# Mutating a nanobody against UPF0250 protein IMCC1989_2420

The target is UPF0250 protein IMCC1989_2420 from Gammaproteobacteria.

Target sequence: MADNVNDQSTTPPVIEFPCHNYPVKIMGEASDTFLEFVLATTEVYAPNFDRNKVALKQSSKAKFSSVTVFITATGAKQLEEYHQALKANTAVKIVL

Starting nanobody, numbered sequentially along the chain: EVQLVESGGGLVQAGGSLRLSCVASGIDIEDSLMAWYRQPPGNERDWVATIFDDETYYADSVKGRFTVSRDNAKNTLYLQMNSLEPEDTATYYCWDIYDDIWGQGTLVTVSS

Co-folded model of the target and the binder:
């Protein structure tokens, strides 16, 4: 995982925390529990996220799922810990 | 059993274009989660692009310049690289994420 987006903040946009509606996309193996896992983990690290903005997509043969959530990013450490927690489940393959 | 073979790398001047290919065998790329990564000399592998069904995703550093696509009939994943910069110099790998299989890589060198 990128350790700290702020280390690379030579780009023009300045990222201010809190950053509202920060998109996170989680891709991995499709299962009955994949969405439930993503939502439970998101609740721990970003408890104010809008559950009405959660999007789930399955690949055409339902082998893979993609979940998009929008969170309030409160700091680089929060994002790093969230990313690690998501990837601790072996079904999670990519977090963007 | 699963095998990925990258090709299309080479030496190109800044501003130029290359198209990389990743030919897959032992899997059906239409039914897979595939990505391109690159490893600059002396550095870690960096994510470049991912294709999920009909959707494509790109690292900020390549967005607008690189395009990932696939040809299911040829079982081949492509990376079209335009407006190349010296910072794009790297060995480029395709990755079958589900099976955790990497290709051998193809070297791209962008000279000024």

Every structure here, like every gain, loss or lack of change in binding, is computed rather than measured.

## 1. I97F+Y98G

I97F+Y98G, in CDR3, is predicted to improve binding. Phe97 lies against target Lys93 and Ile94, as isoleucine did, while Gly98 gives up most of the tyrosine's contact with target Glu29, Lys63 and Phe64. Nanobody Asp31 gains hydrogen bonds to the target's Ser59–Lys61 loop as nanobody Asp53 loses one, so the benefit may be indirect. Both mutations are carried forward.

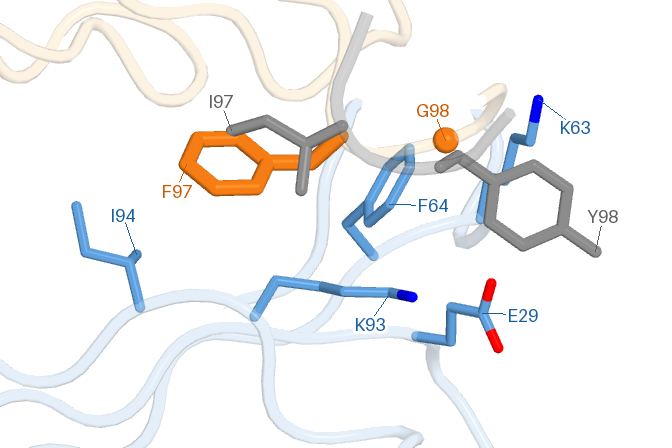
I97F+Y98G, with old side chains gray, new ones orange, and target Glu29, Lys63, Phe64, Lys93 and Ile94 blue. In every panel, a dashed line is a polar contact in that particular model; a bond that most other predictions lack is treated as absent in the text.

## 2. E30F+F52Y+D53N+E55Q

With E30F+F52Y+D53N+E55Q, the modelled interaction gets much weaker than in the best design so far. No reliable pose emerges, leaving only the old contacts to reason from. In CDR2, the amides neutralize two salt-bridge partners of target Lys57, and Tyr52 adds a hydroxyl to a closely surrounded ring.

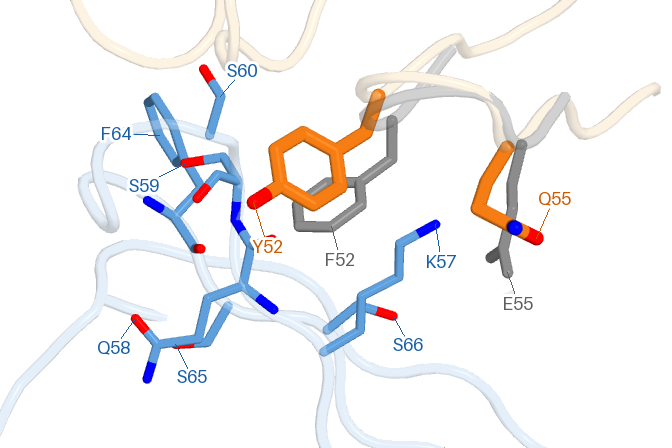
F52Y+E55Q laid onto the earlier pose, near target Lys57, Ser59 and Phe64.

## 3. S32H+F52D+T56P+F97L

S32H+F52D+T56P+F97L is predicted to impair binding severely. The nanobody cannot be placed with confidence. Its Phe52 had nestled among target Met27, Lys57–Ser59 and Phe64–Ser66, where a small carboxylate is probably a poor substitute. Thr56 had no stable contact, but proline could distort CDR2.

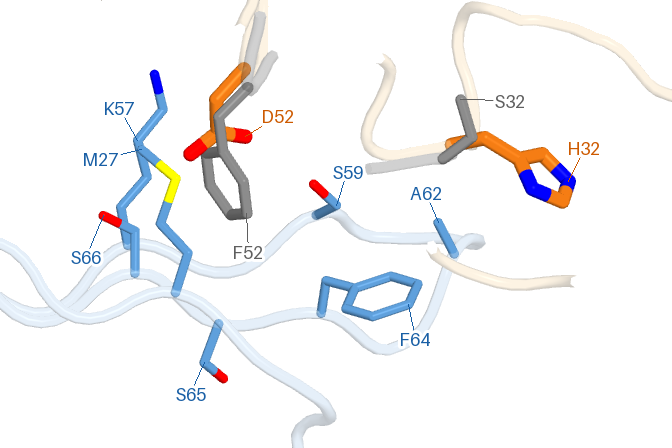
S32H+F52D beside target Met27, Lys57 and Phe64.

## 4. L33V+F97Y

L33V+F97Y makes the modelled interaction far weaker. Leu33 in CDR1 reached target Met27, Phe64 and Lys93; the shorter valine keeps only Phe64, and the pose shifts. Tyr97 still meets target Lys93 and Ile94, which puts more suspicion on position 33.

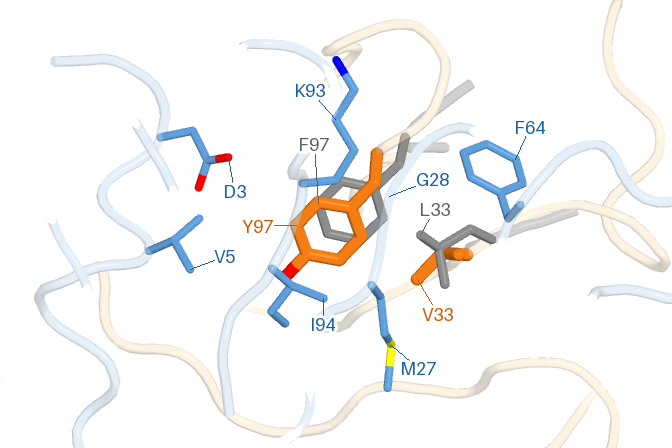
L33V+F97Y with target Met27, Phe64, Lys93 and Ile94.

## 5. D31N+S32F+D53Y+E55D

Predicted binding weakens sharply with D31N+S32F+D53Y+E55D. The resulting pose is uncertain. Of the two acids paired with target Lys57, one is removed and the other shortened, while Asn31 may alter CDR1's hydrogen bonds to the target loop.

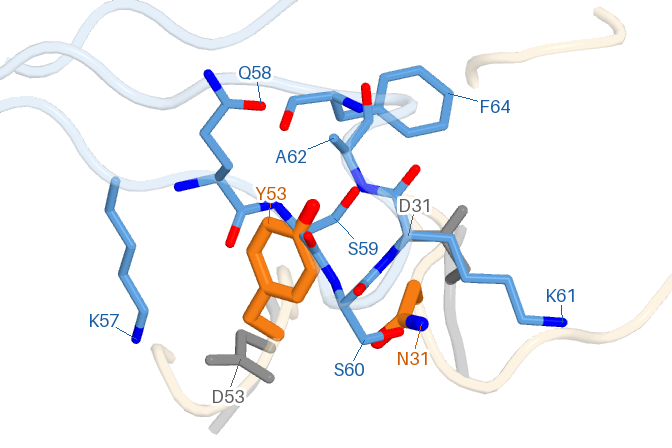
D31N+D53Y superimposed on the earlier pose, along target Lys57–Ala62.

## 6. F52L+Y57W+F97D+G98R

F52L+Y57W+F97D+G98R is expected to impair binding greatly, and yields no dependable pose. Position 52 loses its ring, and a larger one replaces Tyr57, which covered target Lys25, Met27 and Leu96. Asp97 also brings a charge toward nonpolar target Ile94. Any of these could contribute.

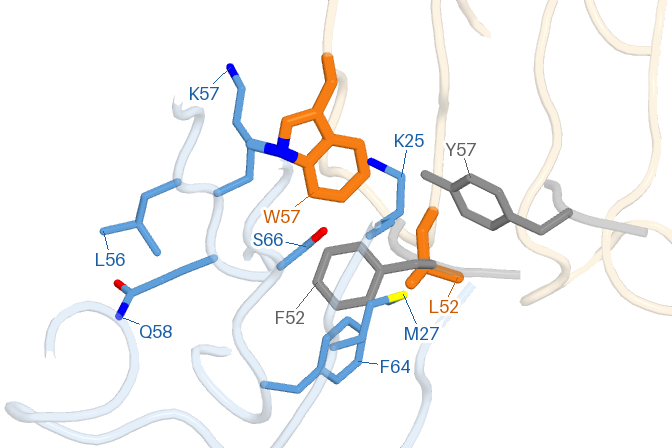
F52L+Y57W among target Lys25, Met27, Lys57 and Phe64.

## 7. D31E+F52A+Y57V+F97H

For D31E+F52A+Y57V+F97H, the modelled interaction is much weaker. There is no trustworthy structure, but shrinking both CDR2 aromatics plausibly strips away much of the packing around target Met27.

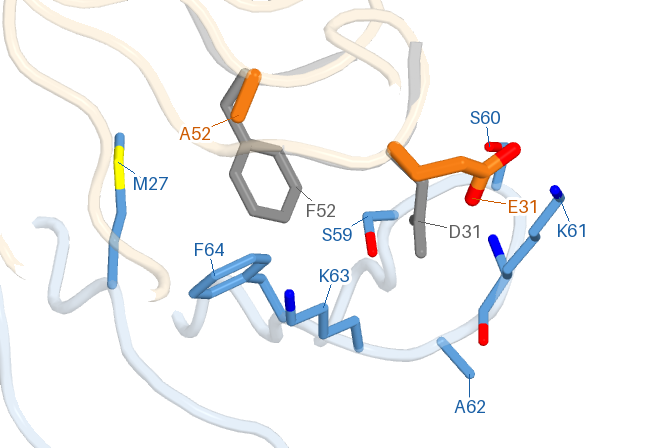
D31E+F52A overlaid on the earlier pose, with target Met27, Lys61 and Phe64.

## 8. F52N+E55V

F52N+E55V brings a large predicted loss of binding. Although the new pose is unresolved, asparagine is unlikely to match the ring's broad contact around target Phe64, and valine cannot form the salt bridge to target Lys57.

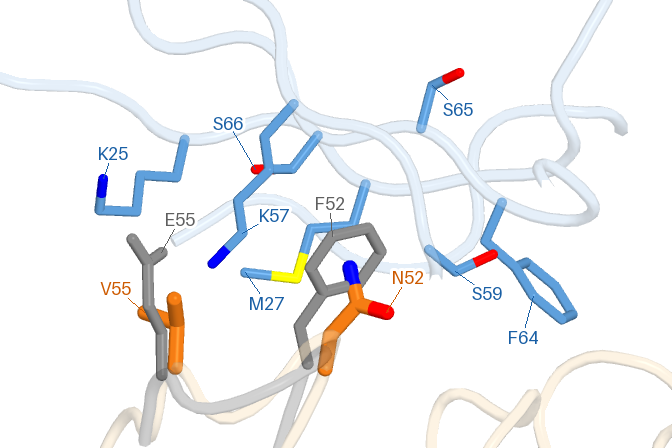
F52N+E55V placed on the earlier pose, facing target Met27, Lys57 and Phe64.

## 9. E30H+D31W+L33M+E55W

E30H+D31W+L33M+E55W is predicted to impair binding heavily, with no clear docking position. Tryptophans replace the acids that engaged the target's Ser59–Lys61 loop and Lys57. Both added bulk and lost negative charge may matter on this lysine-rich surface.

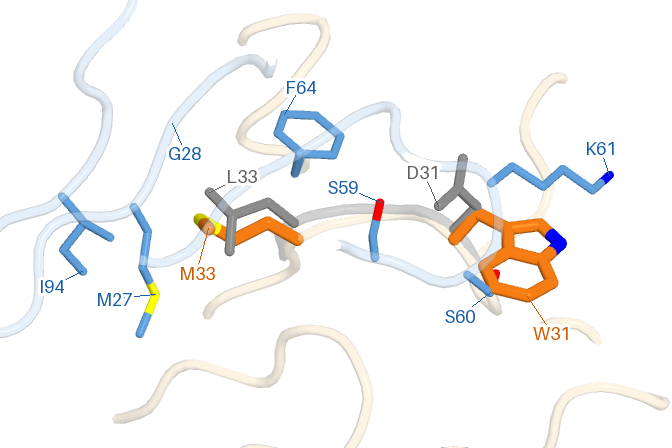
D31W+L33M laid onto the earlier pose, near target Met27, Lys61 and Phe64.

## 10. D31T+Y57R

The modelled interaction gets far weaker with D31T+Y57R. No convincing pose is found. Thr31 may not reproduce the aspartate's hydrogen bonds, and Arg57 would bring positive charge toward target Lys25.

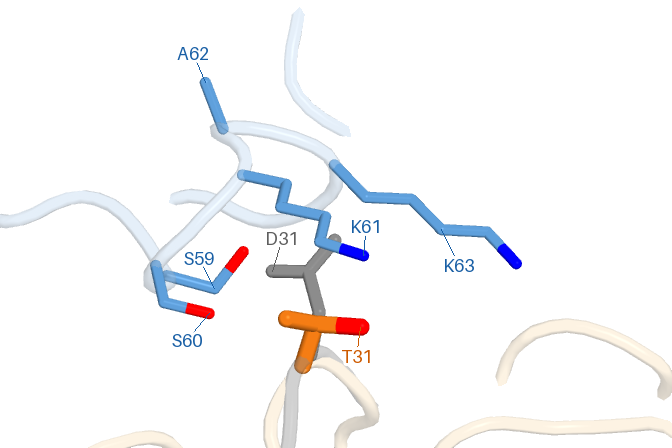
D31T set on the earlier pose, beside target Ser59–Lys63.

## 11. D53E+F97A

With D53E+F97A, the modelled interaction gets stronger. The longer Glu53 exchanges a salt bridge to target Lys57 for contact with target Ser59 and Ser60, including a hydrogen bond to the Ser60 backbone, which nanobody Asp31 no longer makes. Ala97 keeps target Lys93, while nanobody Trp95 takes over contact with target Ile94. Either mutation could be responsible, and both are kept.

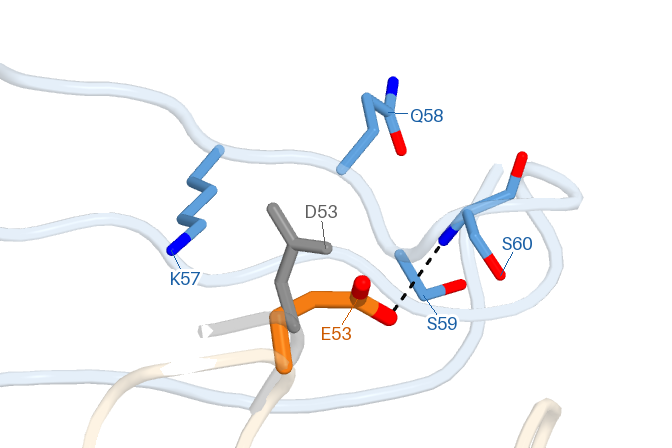
D53E alongside target Lys57, Gln58, Ser59 and Ser60.

## 12. D28T+D31L+S32G+T50V

D28T+D31L+S32G+T50V is predicted to improve binding. Positions 28 and 31 release target Lys61, giving up a salt bridge, and Gly32 only grazes target Phe64, as serine did. Val50 keeps target Met27 and trades Ile94 for Leu96. Framework Tyr37 and Trp47 now reach target Ile94, and nanobody Glu53 adds a hydrogen bond to target Ser60.

Replacing threonine's hydroxyl with a methyl may suit this nonpolar patch, though its effect is not isolated. This variant becomes the best design so far.

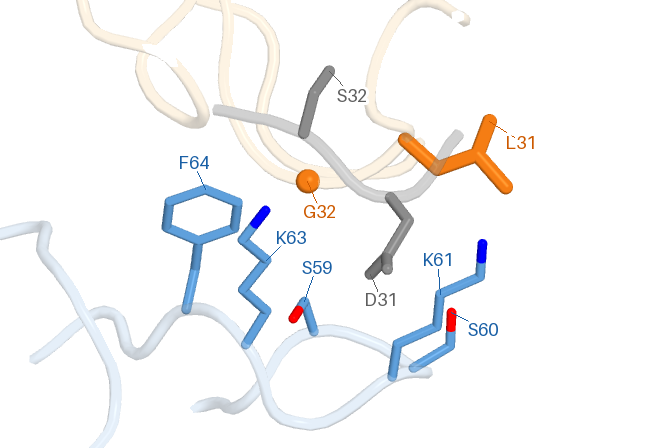
D31L+S32G near target Ser60, Lys61 and Phe64.

## 13. L33I+F52N

L33I+F52N greatly weakens the modelled interaction and leaves the pose in doubt. Both original side chains rested against target Met27 and Phe64, so reshaping one and making the other polar probably disrupts a shared hydrophobic cluster.

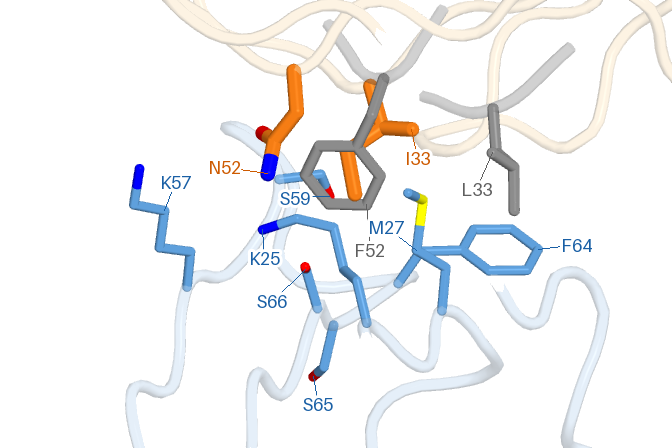
L33I+F52N with target Met27, Phe64 and Ser66.

## 14. L33I+Y57R

Binding is predicted to suffer badly from L33I+Y57R. Ile33 retains target Met27 and Phe64 but loses Ile94. Arg57 leaves target Met27 and sits near target Lys25, where repulsion is likely. Nanobody Glu53 also loses a hydrogen bond to target Ser60.

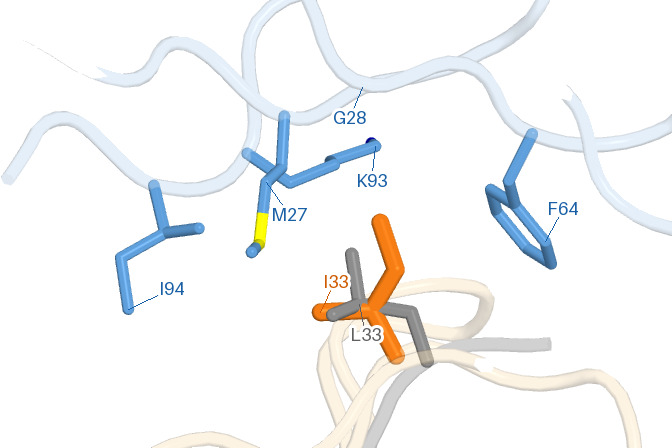
L33I among target Met27, Phe64 and Ile94.

## 15. Y57I+G98L

Y57I+G98L gives a much weaker modelled interaction. Ile57 still meets target Lys25, Met27 and Leu96, and Leu98 adds packing against target Glu29 and Phe64, so local contacts do not explain the drop. Elsewhere, contact with target Ile94 passes from framework Tyr37 and Trp47 to nanobody Val50 and Ala97, perhaps a poorer arrangement.

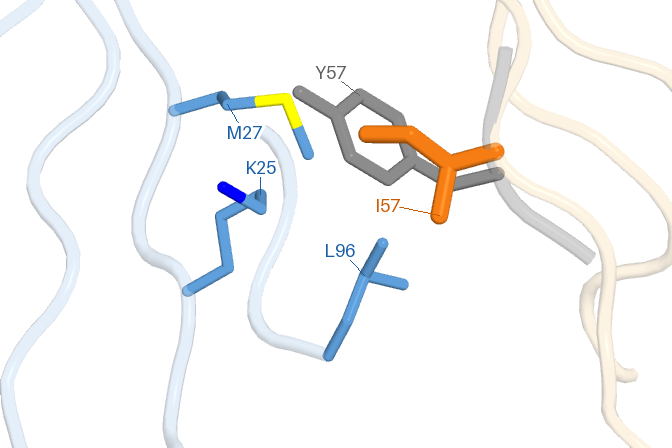
Y57I facing target Lys25, Met27 and Leu96.

## 16. G32R+A97I

G32R+A97I is predicted to impair binding substantially. Where glycine skimmed target Phe64, Arg32 approaches the like charge of target Lys63. Ile97 exchanges target Phe64 for Ile94, which nanobody Leu33 and Trp47 lose, and nanobody Phe52 leaves target Met27. Repulsion and disturbed packing are both plausible causes.

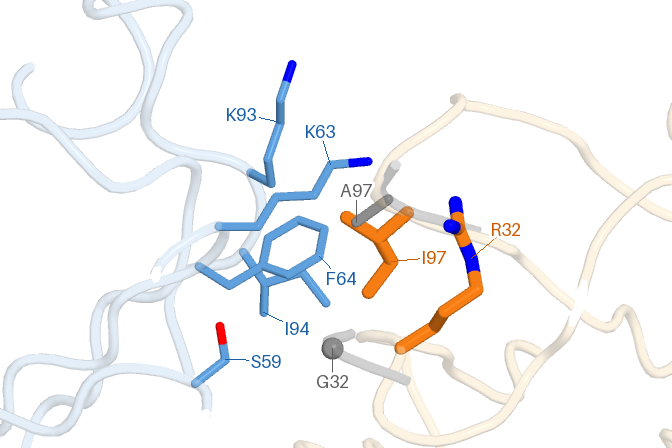
G32R+A97I beside target Lys63, Phe64, Lys93 and Ile94.

## 17. V50S+E53A

With V50S+E53A, predicted binding falls steeply, and no pose can be trusted. Alanine cannot make Glu53's hydrogen bonds to target Ser60, and serine offers less nonpolar surface to target Met27 and Leu96.

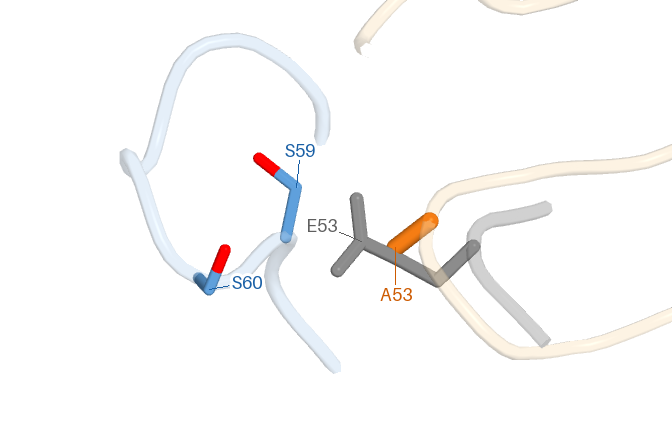
E53A next to target Ser59 and Ser60.

## 18. G32W+F52S+E55D+W95Q

G32W+F52S+E55D+W95Q weakens the modelled interaction. In a shifted pose, Trp32 spreads across target Gly28, Glu29, Lys63, Phe64 and Lys93, and Asp55 preserves the salt bridge to target Lys57. However, Ser52 keeps only target Phe64, and Gln95 loses target Lys93. The new tryptophan may partly compensate, since the loss is milder than in other variants replacing Phe52.

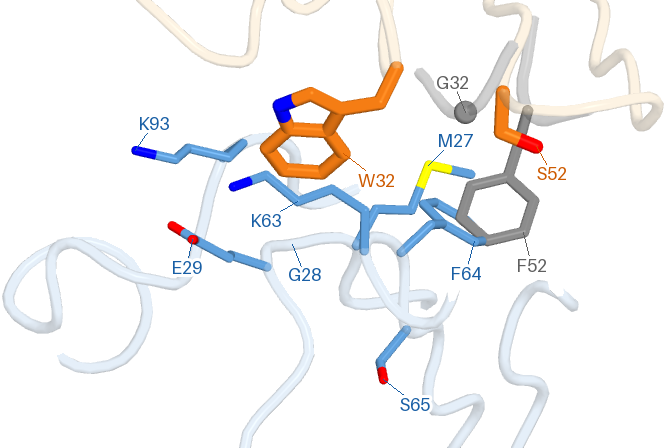
G32W+F52S with target Met27, Glu29, Lys63 and Phe64.

## The resulting design

Variant 12 is the best overall and is predicted to bind far more strongly than the starting nanobody. It carries D28T+D31L+S32G+T50V+D53E+I97A+Y98G.

Final sequence: EVQLVESGGGLVQAGGSLRLSCVASGITIELGLMAWYRQPPGNERDWVAVIFEDETYYADSVKGRFTVSRDNAKNTLYLQMNSLEPEDTATYYCWDAGDDIWGQGTLVTVSS

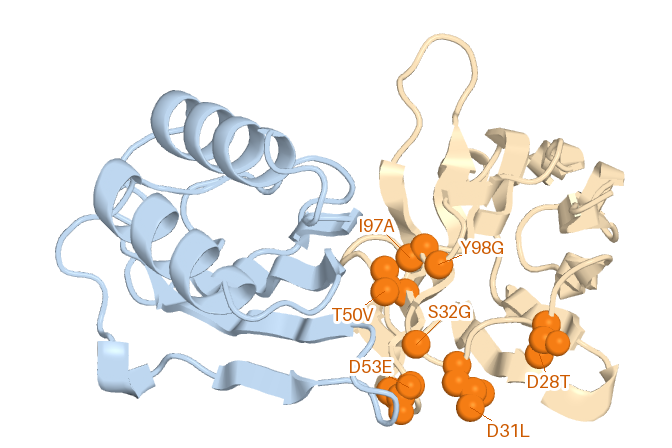
The final complex, with the target pale blue, the nanobody pale orange and side chains that differ from the start as orange spheres.

## What this target wants from a binder

The predictions favor hydrophobic coverage of the target's strands at Met27, Phe64, Ile94 and Leu96. On the nanobody, that means aromatic Phe52 and Tyr57 with aliphatic Leu33 and Val50, supported by framework Tyr37 and Trp47. Every variant replacing Leu33, Phe52 or Tyr57 has weaker predicted binding, although each also carries other mutations.

Around this patch, the models favor glutamates: nanobody Glu53 hydrogen-bonds to target Ser60, while nanobody Glu55 and Glu30 pair with target Lys57 and Lys63, respectively. Contact with target Lys61 appears dispensable, and CDR3 positions 97 and 98 can be small, with nanobody Trp95 resting against target Lys93.

The predictions argue against small or polar residues at nanobody position 52, removing the acids at 53 and 55, and placing arginine near target Lys25 or Lys63.